# A nanobody against a bacterial FeoA-like protein

Let's begin with the surface our binder covers. Part of it is β-sheet, carrying small hydrophobic side chains and a pair of glutamates, next to a loop rich in proline. Helices alongside add leucines and a glutamine. This surface belongs to a bacterial ferrous iron transporter FeoA-like domain-containing protein.

Here is the target: MNLDEAKKGQLIKVTRIKDDLTRMQAIRLGIAEGSVVTCREIVPAGPVVVARNKQEIAIGRSLARTISVEPY

And here is our starting binder, a nanobody of 123 residues: QVQLQESGGGLVQAGGSLRLSCTTSGRTSSISQVSWFRQAPGEEREFVGAIRLSGGTTYYADSVKGRFTISRDNAKNTFYLQMNSLKTEDTAVYYCAAFARIGSNEYILKVYWGQGTQVTVSS

Modelled complex:
């Protein structure tokens, strides 16, 4: 499934981040392909906030549609 | 690199009004959206509403539509949550959050949180 389809509180595993810049920036924030993250917040029709440890990033919805995840 | 400070919370009677403020500082030009959330004791934090800075579009949770209004004062780097027709179920700690660009990709954002301000609505 895609990251924009996750629900608040869901534990998900990131399986693929296609965009190289997004992947590099997520790695700097401690989130990589294979990482297990919590969907921390969902802004309706807006960004999806994911968290691992104390690192939070928010992904705009159109980009979130391109990130592959699976339930963990 | 972005700091937020909420203010304006307090005790108010049901049916009353209250205006919260969220003052931003630091690299405020990177902020693309400001959102309000709230958390009542023993409850999960919930979305209240948001304002997108490009265009000024606002949107709200169904539970507050028609009663709450978000606005912005660019000169003061301040965002407001006007709360009207308050109900006891609006009692919560209210947080503002800023979503700020990290780099050139407009869809990769850092989230910054304020410390929260208590709103108590008495019957």
């Amino acid at each position: 499934m895609n990251l924009d389809e996750a629900k608040k509180g869901q534990l998900i595993k990131v399986t693929r981040i296609k965009d190289d810049l997004t992947r590099m920036q997520a790695i700097r924030l401690g989130i990589a392909e294979g990482s297990v993250v919590t969907c921390r917040e969902i802004v309706p029709a807006g960004p999806v906030v994911v968290a691992r440890n104390k690192q939070e990033i928010a992904i705009g919805r159109s980009l979130a549609r391109t990130i592959s995840v699976e339930p963990y | 690199q972005v700091q937020l400070q909420e203010s304006g919370g307090g005790l108010v009677q049901a049916g009353g009004s209250l205006r919260l403020s969220c003052t931003t500082s630091g690299r405020t030009s990177s902020i693309s959206q400001v959102s309000w959330f709230r958390q009542a004791p023993g409850e999960e934090r919930e979305f209240v509403g948001a304002i997108r800075l490009s265009g000024g579009t606002t949107y709200y949770a169904d539970s507050v539509k028609g009663r709450f209004t978000i606005s912005r004062d660019n000169a003061k780097n301040t965002f407001y949550l006007q709360m009207n027709s308050l109900k006891t179920e609006d009692t919560a700690v209210y947080y503002c959050a800023a979503f700020a660009r990290i780099g050139s990709n407009e869809y990769i954002l850092k989230v910054y949180w304020g410390q929260g301000t208590q709103v108590t609505v008495s019957s």

Numbering runs sequentially along each chain and follows no antibody convention. Nothing here comes from the bench: the structures and the effects on binding are all computed. A script chooses the substitutions, always in the binder, and applies them to the best design so far.

## 1. I108K

We start in CDR3, where I108 rests against the target's Q25 and L63. The I108K variant is predicted to engage the target far less strongly than the starting design, and it cannot be placed with confidence. Presumably a charge is costly in this partly hydrophobic spot. We keep isoleucine.

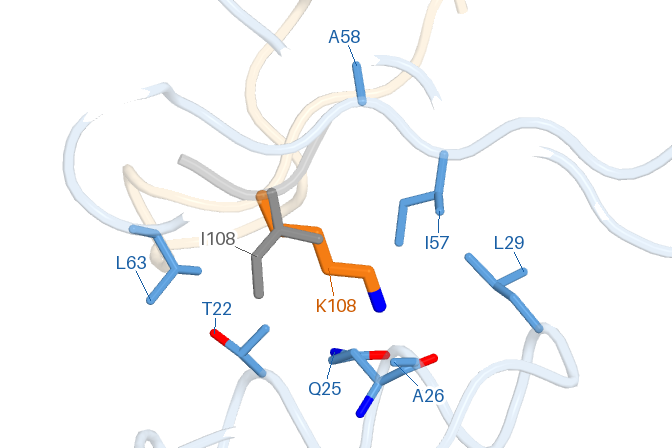
I108K, with the old side chain in gray, the new one in orange, and target residues including Q25, L29 and L63 in blue. Dashes in these pictures mark polar contacts in a single prediction; the description keeps to bonds found in a majority of the models.

## 2. Q33I+F99R+V111D

In CDR1, Q33 only grazes the target's V43 and P47. In CDR3, F99 covers the target's V43, P47, V49 and A58, and V111 shares the last two. Predicted binding after Q33I+F99R+V111D is much weaker, and no reliable complex emerges. Putting charges on a hydrophobic patch is the likely trouble, though we can't separate the three substitutions. None is kept.

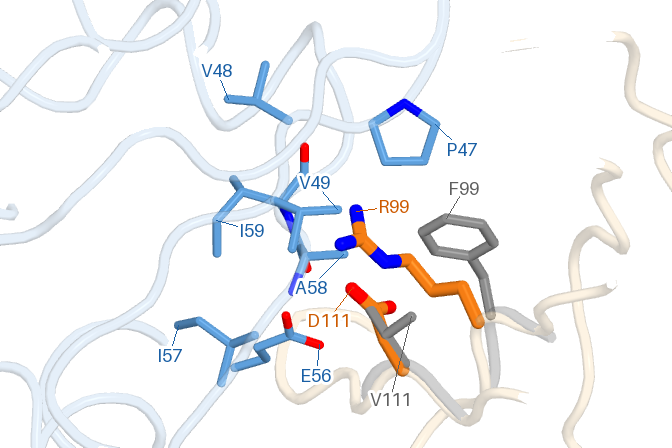
F99R and V111D, laid onto the earlier design's pose, near target residues P47, V49, E56 and A58.

## 3. L109F

L109 touches the target's P47 and A58, and its backbone hydrogen-bonds to that of A58. L109F is likely a wash, by the prediction. Phenylalanine keeps the hold on A58 but lets go of P47, and the binder's Y107 no longer leans on the target's G60. Perhaps the backbone bond matters more here than the exact side chain. Leucine stays.

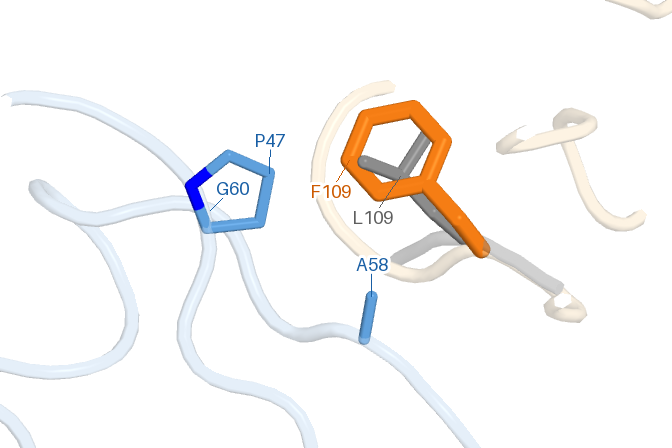
L109F beside target residues P47, A58 and G60.

## 4. I108S

Now we put serine in place of I108, the neighbor of the target's Q25 and L63. In the model, I108S seems to diminish affinity sharply. Serine hardly reaches the target's Q25, A58 and L63. No charge is involved this time, so losing hydrophobic bulk appears to be enough to hurt. We discard it.

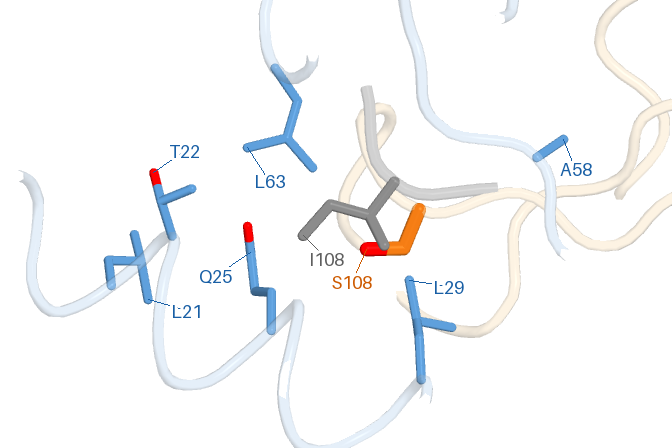
I108S among target residues including T22, Q25, L29 and L63.

## 5. N105I

N105, in CDR3, merely brushes the target's T22 and L63. The N105I variant is expected to engage the target less strongly than the best design so far. Yet isoleucine gains contact with the target's Q25, so the contacts don't explain this result. Asparagine remains.

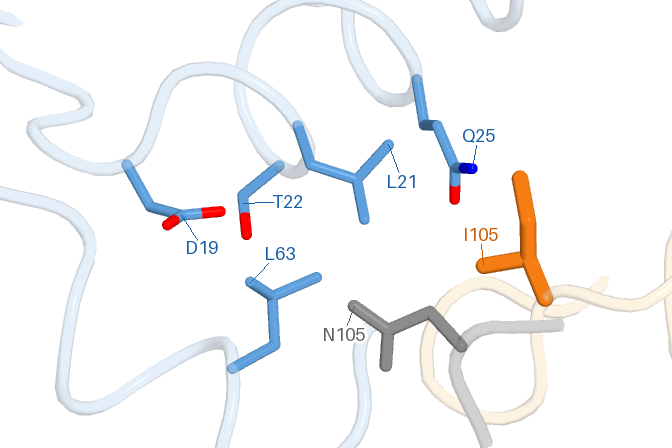
N105I near target residues including T22, Q25 and L63.

## 6. K110Q

K110, also in CDR3, makes only glancing contact with the target's E56. Computed binding after K110Q is about the same. Glutamine finds no lasting partner, and the lysine's charge was probably contributing little. We leave the design as it is.

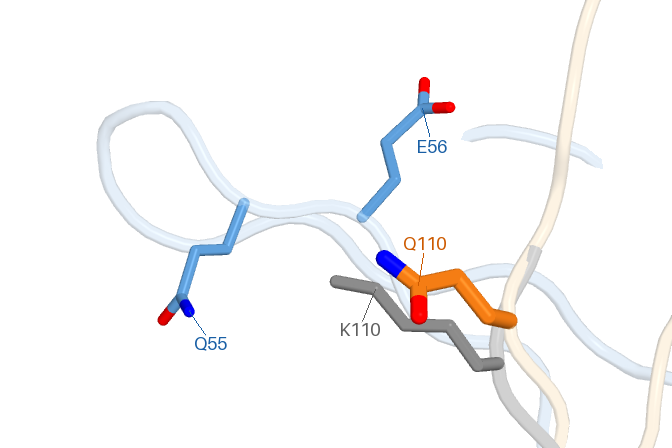
K110Q beside target residues Q55 and E56.

## 7. F99R+N105G+K110P

Here we replace F99, which covers the target's V43, P47, V49 and A58, together with the lightly engaged N105 and K110. The prediction is that F99R+N105G+K110P is a major setback, with no dependable placement on the target. Arginine may suit the patch poorly, while glycine and proline may disturb the shape of CDR3. We drop all three.

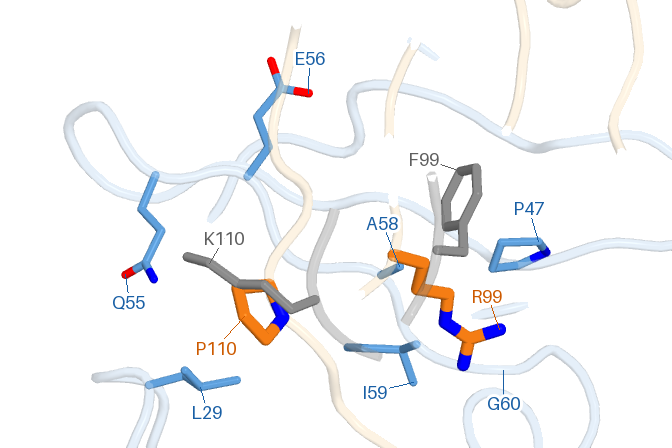
F99R and K110P with target residues including P47, E56 and A58.

## 8. Y107F

Y107, in CDR3, lies against the target's G60 and L63 and pairs backbone to backbone with G60. Y107F seems to leave predicted affinity essentially intact. All those contacts survive, which suggests that the hydroxyl is dispensable. With no clear gain, tyrosine stays.

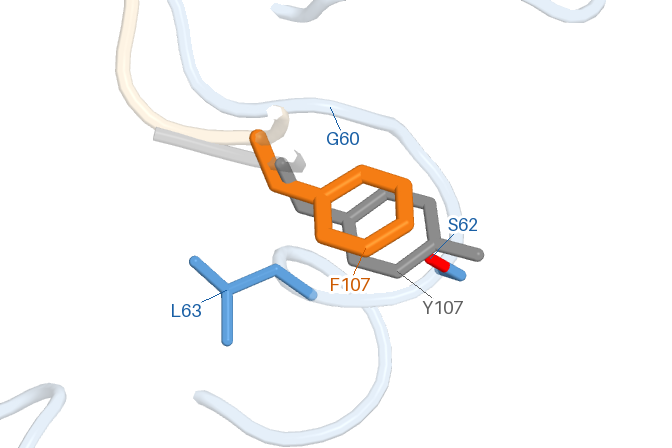
Y107F beside target residues G60, S62 and L63.

## 9. F99W

What about a larger ring at F99, over the target's V43, P47, V49 and A58? The F99W variant is modelled as engaging the target far less strongly than the best design so far.

Tryptophan loses the target's V49, and the change spreads. The binder's R45 and V111 gain interactions with the target's E56, but its R45, Y107 and L109 lose close packing with the target's E41, G60 and P47, respectively. The bigger ring probably shifts the whole fit, so we keep phenylalanine.

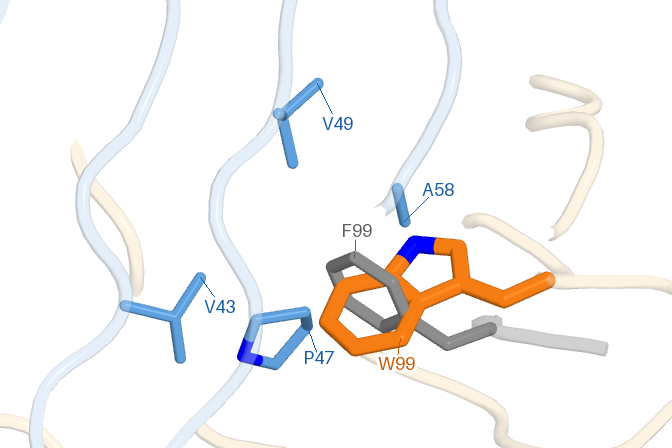
F99W with target residues V43, P47, V49 and A58.

## 10. Y107H

We return to Y107, against the target's G60 and L63, and try histidine. Predicted binding after Y107H is stronger. Histidine retains the backbone bond to G60 and the contact with L63, and it adds a hydrogen bond to the target's S62. Phenylalanine offered no such bond, so this is a plausible source of the gain. We carry Y107H forward.

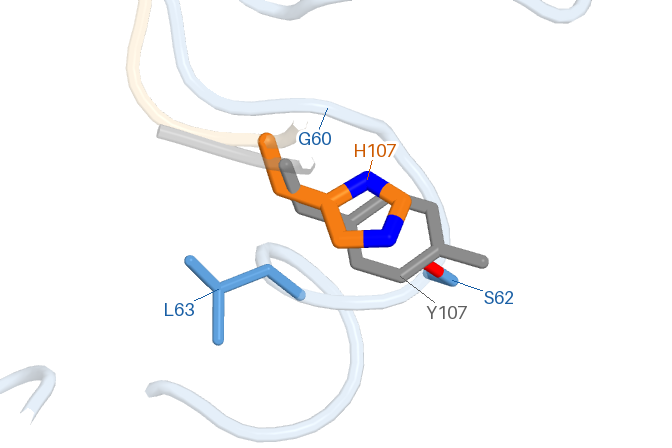
Y107H next to target residues G60, S62 and L63.

## 11. H107W

Next, tryptophan replaces H107, which bonds to the target's G60 and S62 and touches L63. H107W is likely a large setback for modelled binding. Contacts with G60 and L63 persist, but the S62 bond disappears. The binder's I108 loses the target's Q25, which the binder's N105 picks up, and L109 loses the target's P47. Since tyrosine also lacked the S62 bond, the extra bulk probably adds a cost of its own. Histidine stays.

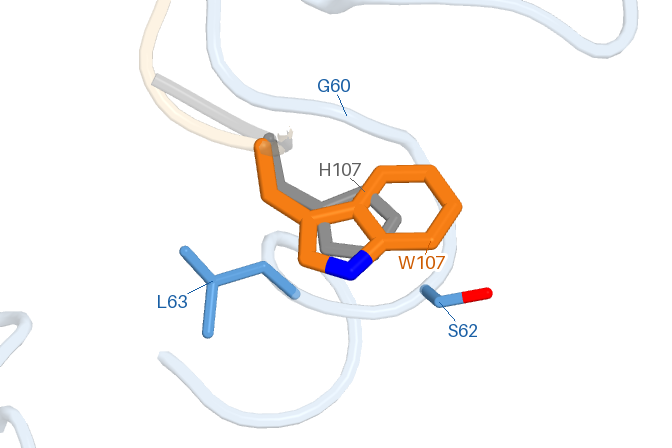
H107W alongside target residues G60, S62 and L63.

## 12. I108L

Now we exchange I108, still against the target's Q25 and L63, for its isomer. I108L seems to enhance computed affinity. Leucine keeps both partners and also reaches the target's L29. Branching farther from the backbone apparently suits this hollow between the helices. The best design so far now carries Y107H+I108L.

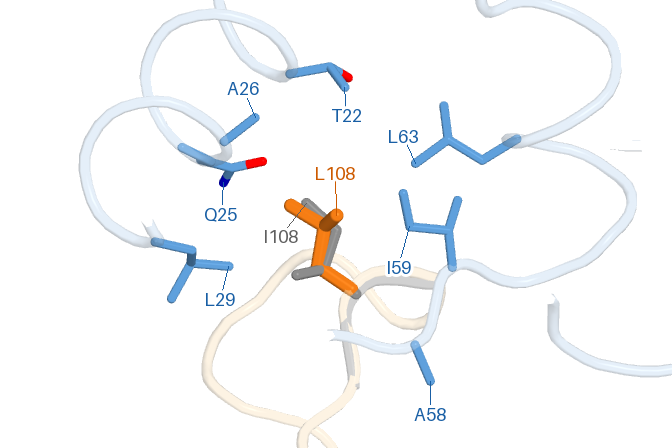
I108L among target residues including Q25, L29 and L63.

## 13. Q33I+Y59L+L108F

Q33 skims the target's V43 and P47, Y59 in CDR2 rests on that same valine, and L108 meets the target's Q25, L29 and L63. The Q33I+Y59L+L108F variant is predicted to engage the target more strongly than the best design so far.

I33 settles on the target's P47, and L59 on its P44. F108 keeps leucine's partners and adds the target's T22, A26 and I59, although the binder's V111 loses the target's A58. A better-filled hollow is an attractive explanation, but no variant isolates any of these substitutions. We keep all three.

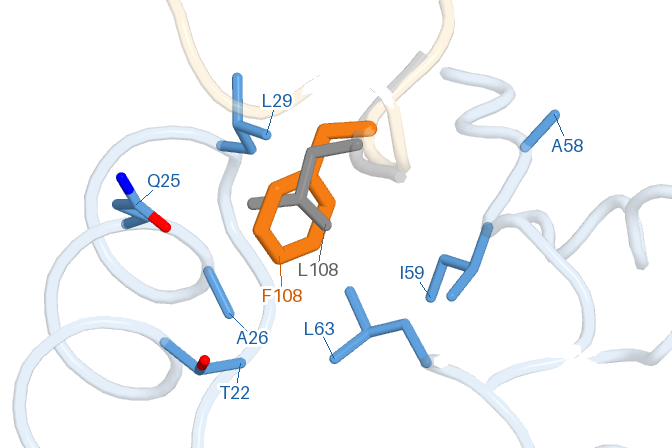
L108F with target residues including T22, Q25, A26, L29, I59 and L63.

## 14. H107I+F108V+L109V

Consider three consecutive residues: H107 by the target's G60, S62 and L63, F108 in the hollow, and L109 on the target's P47 and A58. Modelled binding after H107I+F108V+L109V is much weaker.

The backbone bonds hold, but V108 touches only the target's L29. I107 makes no bond to the target's S62, V109 misses its P47, and the binder's N105 loses a hydrogen bond it had formed to the target's Q25. Backbone pairing apparently cannot make up for these side chains. We set the variant aside.

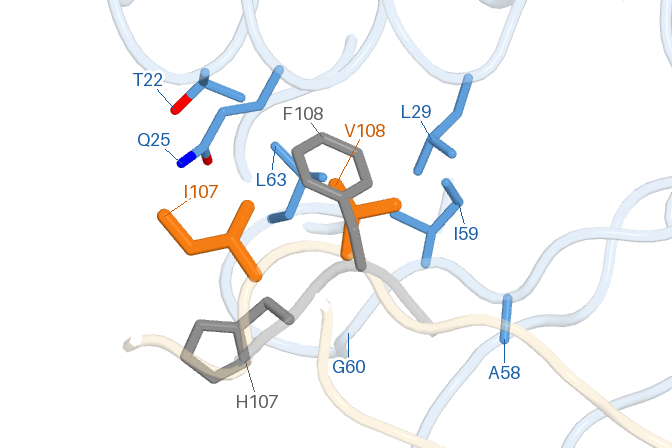
F108V and H107I near target residues including Q25, L29, G60 and L63.

## 15. R52L+L109I+V111R

R52, in CDR2, hydrogen-bonds to the backbone of the target's A45. L109 sits on the target's P47 and A58, and V111 on its V49. R52L+L109I+V111R is likely a setback, according to the calculation.

I109 preserves leucine's contacts, but L52 loses touch with the target. R111 keeps V49 and forms salt bridges with the target's E41 and E56, while the binder's R45 gives up E41. The binder's I102 and F108 gain the target's I57, and F108 loses its I59. The new salt bridges may partly just replace an existing one, though the cause isn't isolated. Nothing is carried forward.

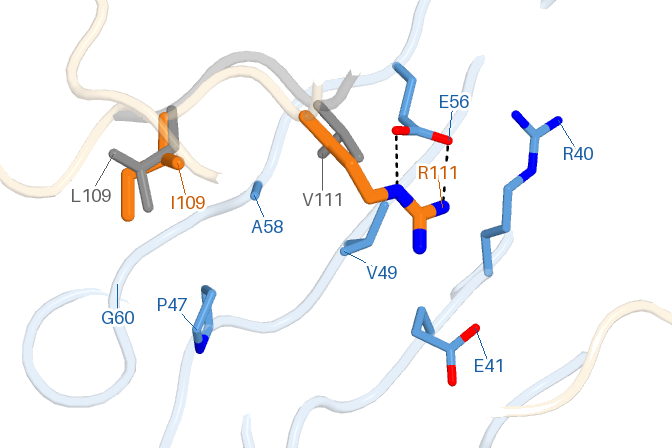
L109I and V111R with target residues including E41, P47, V49, E56 and A58.

## 16. F99K+H107Q+F108Y

F99 covers the patch around the target's V49, H107 bonds to its G60 and S62, and F108 occupies the hollow. F99K+H107Q+F108Y seems to diminish predicted affinity greatly, leaving no trustworthy bound structure. Burying a charge at 99 or a hydroxyl at 108 could be responsible, as could losing histidine. We keep none of them.

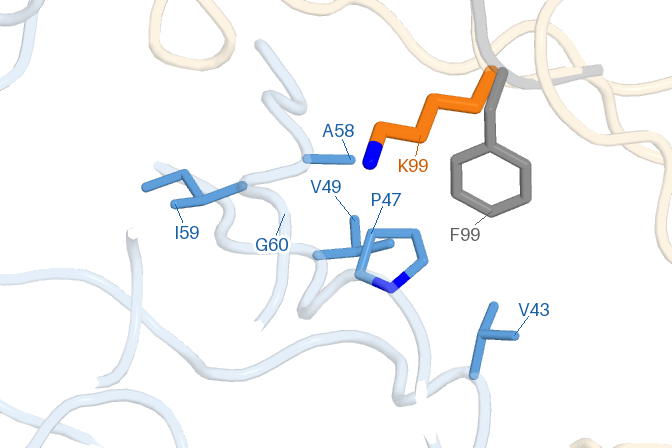
F99K, laid onto the earlier design's pose, near target residues V43, P47, V49 and A58.

## 17. F108S

F108 contacts the target's T22, Q25, A26, L29, I59 and L63, and here it alone changes. The F108S variant is expected to engage the target far less strongly than the best design so far. Serine makes only faint contact with the target's Q25, A58 and L63. As with I108S, an unfilled hollow is the likely reason, and phenylalanine stays.

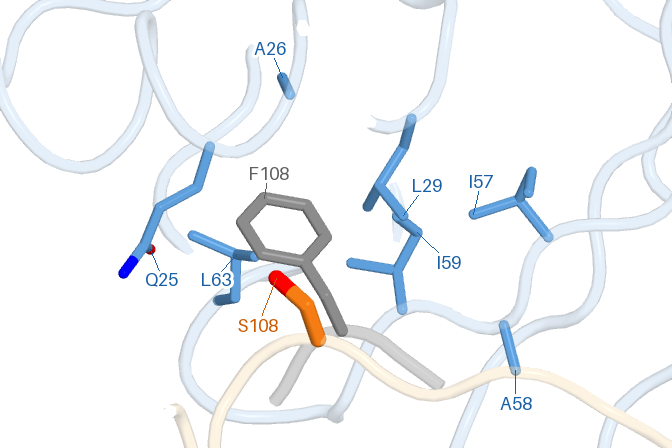
F108S among target residues including Q25, L29, I59 and L63.

## The design and the target's preferences

The overall best is variant 13, which differs from the start by Q33I+Y59L+Y107H+I108F. It is predicted to bind far better than the starting design, and its interface is modelled with confidence.

Here is its sequence: QVQLQESGGGLVQAGGSLRLSCTTSGRTSSISIVSWFRQAPGEEREFVGAIRLSGGTTLYADSVKGRFTISRDNAKNTFYLQMNSLKTEDTAVYYCAAFARIGSNEHFLKVYWGQGTQVTVSS

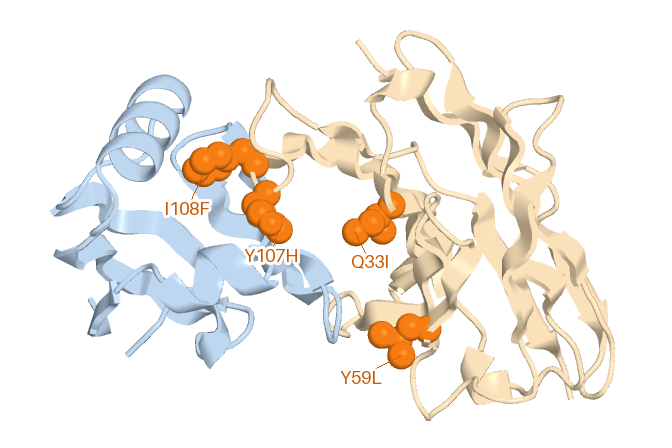
The whole final complex, with the target in pale blue, the binder in pale orange, and side chains that differ from the start as orange spheres.

So what does this target want? The predictions favor a CDR3 whose backbone, at positions 107 and 109, pairs with the target's G60 and A58. At 108 they favor a hydrophobic side chain that fills the hollow between the helices: leucine over isoleucine, and phenylalanine in the best combination. At 99 they favor phenylalanine across the target's V43, P47, V49 and A58, and at 107, histidine within reach of the target's S62. Position 109 accepts leucine or phenylalanine, and 110 accepts lysine or glutamine.

Around that core, the favored design sets the hydrophobic I33, F47 and L59 against the target's proline-rich loop, and V111 against its V49. The binder's R45, R52, N105 and W113 supply polar links to the target's E41, A45, Q25 and E56, respectively, though most of these outer positions are never varied alone.

The predictions argue against serine or lysine at 108, tryptophan at 99 or 107, and isoleucine at 105. They also disfavor a positive charge at 99, though we see that only in combinations. And they favor a design that preserves the fit of its core over one that gives up that fit for new salt bridges.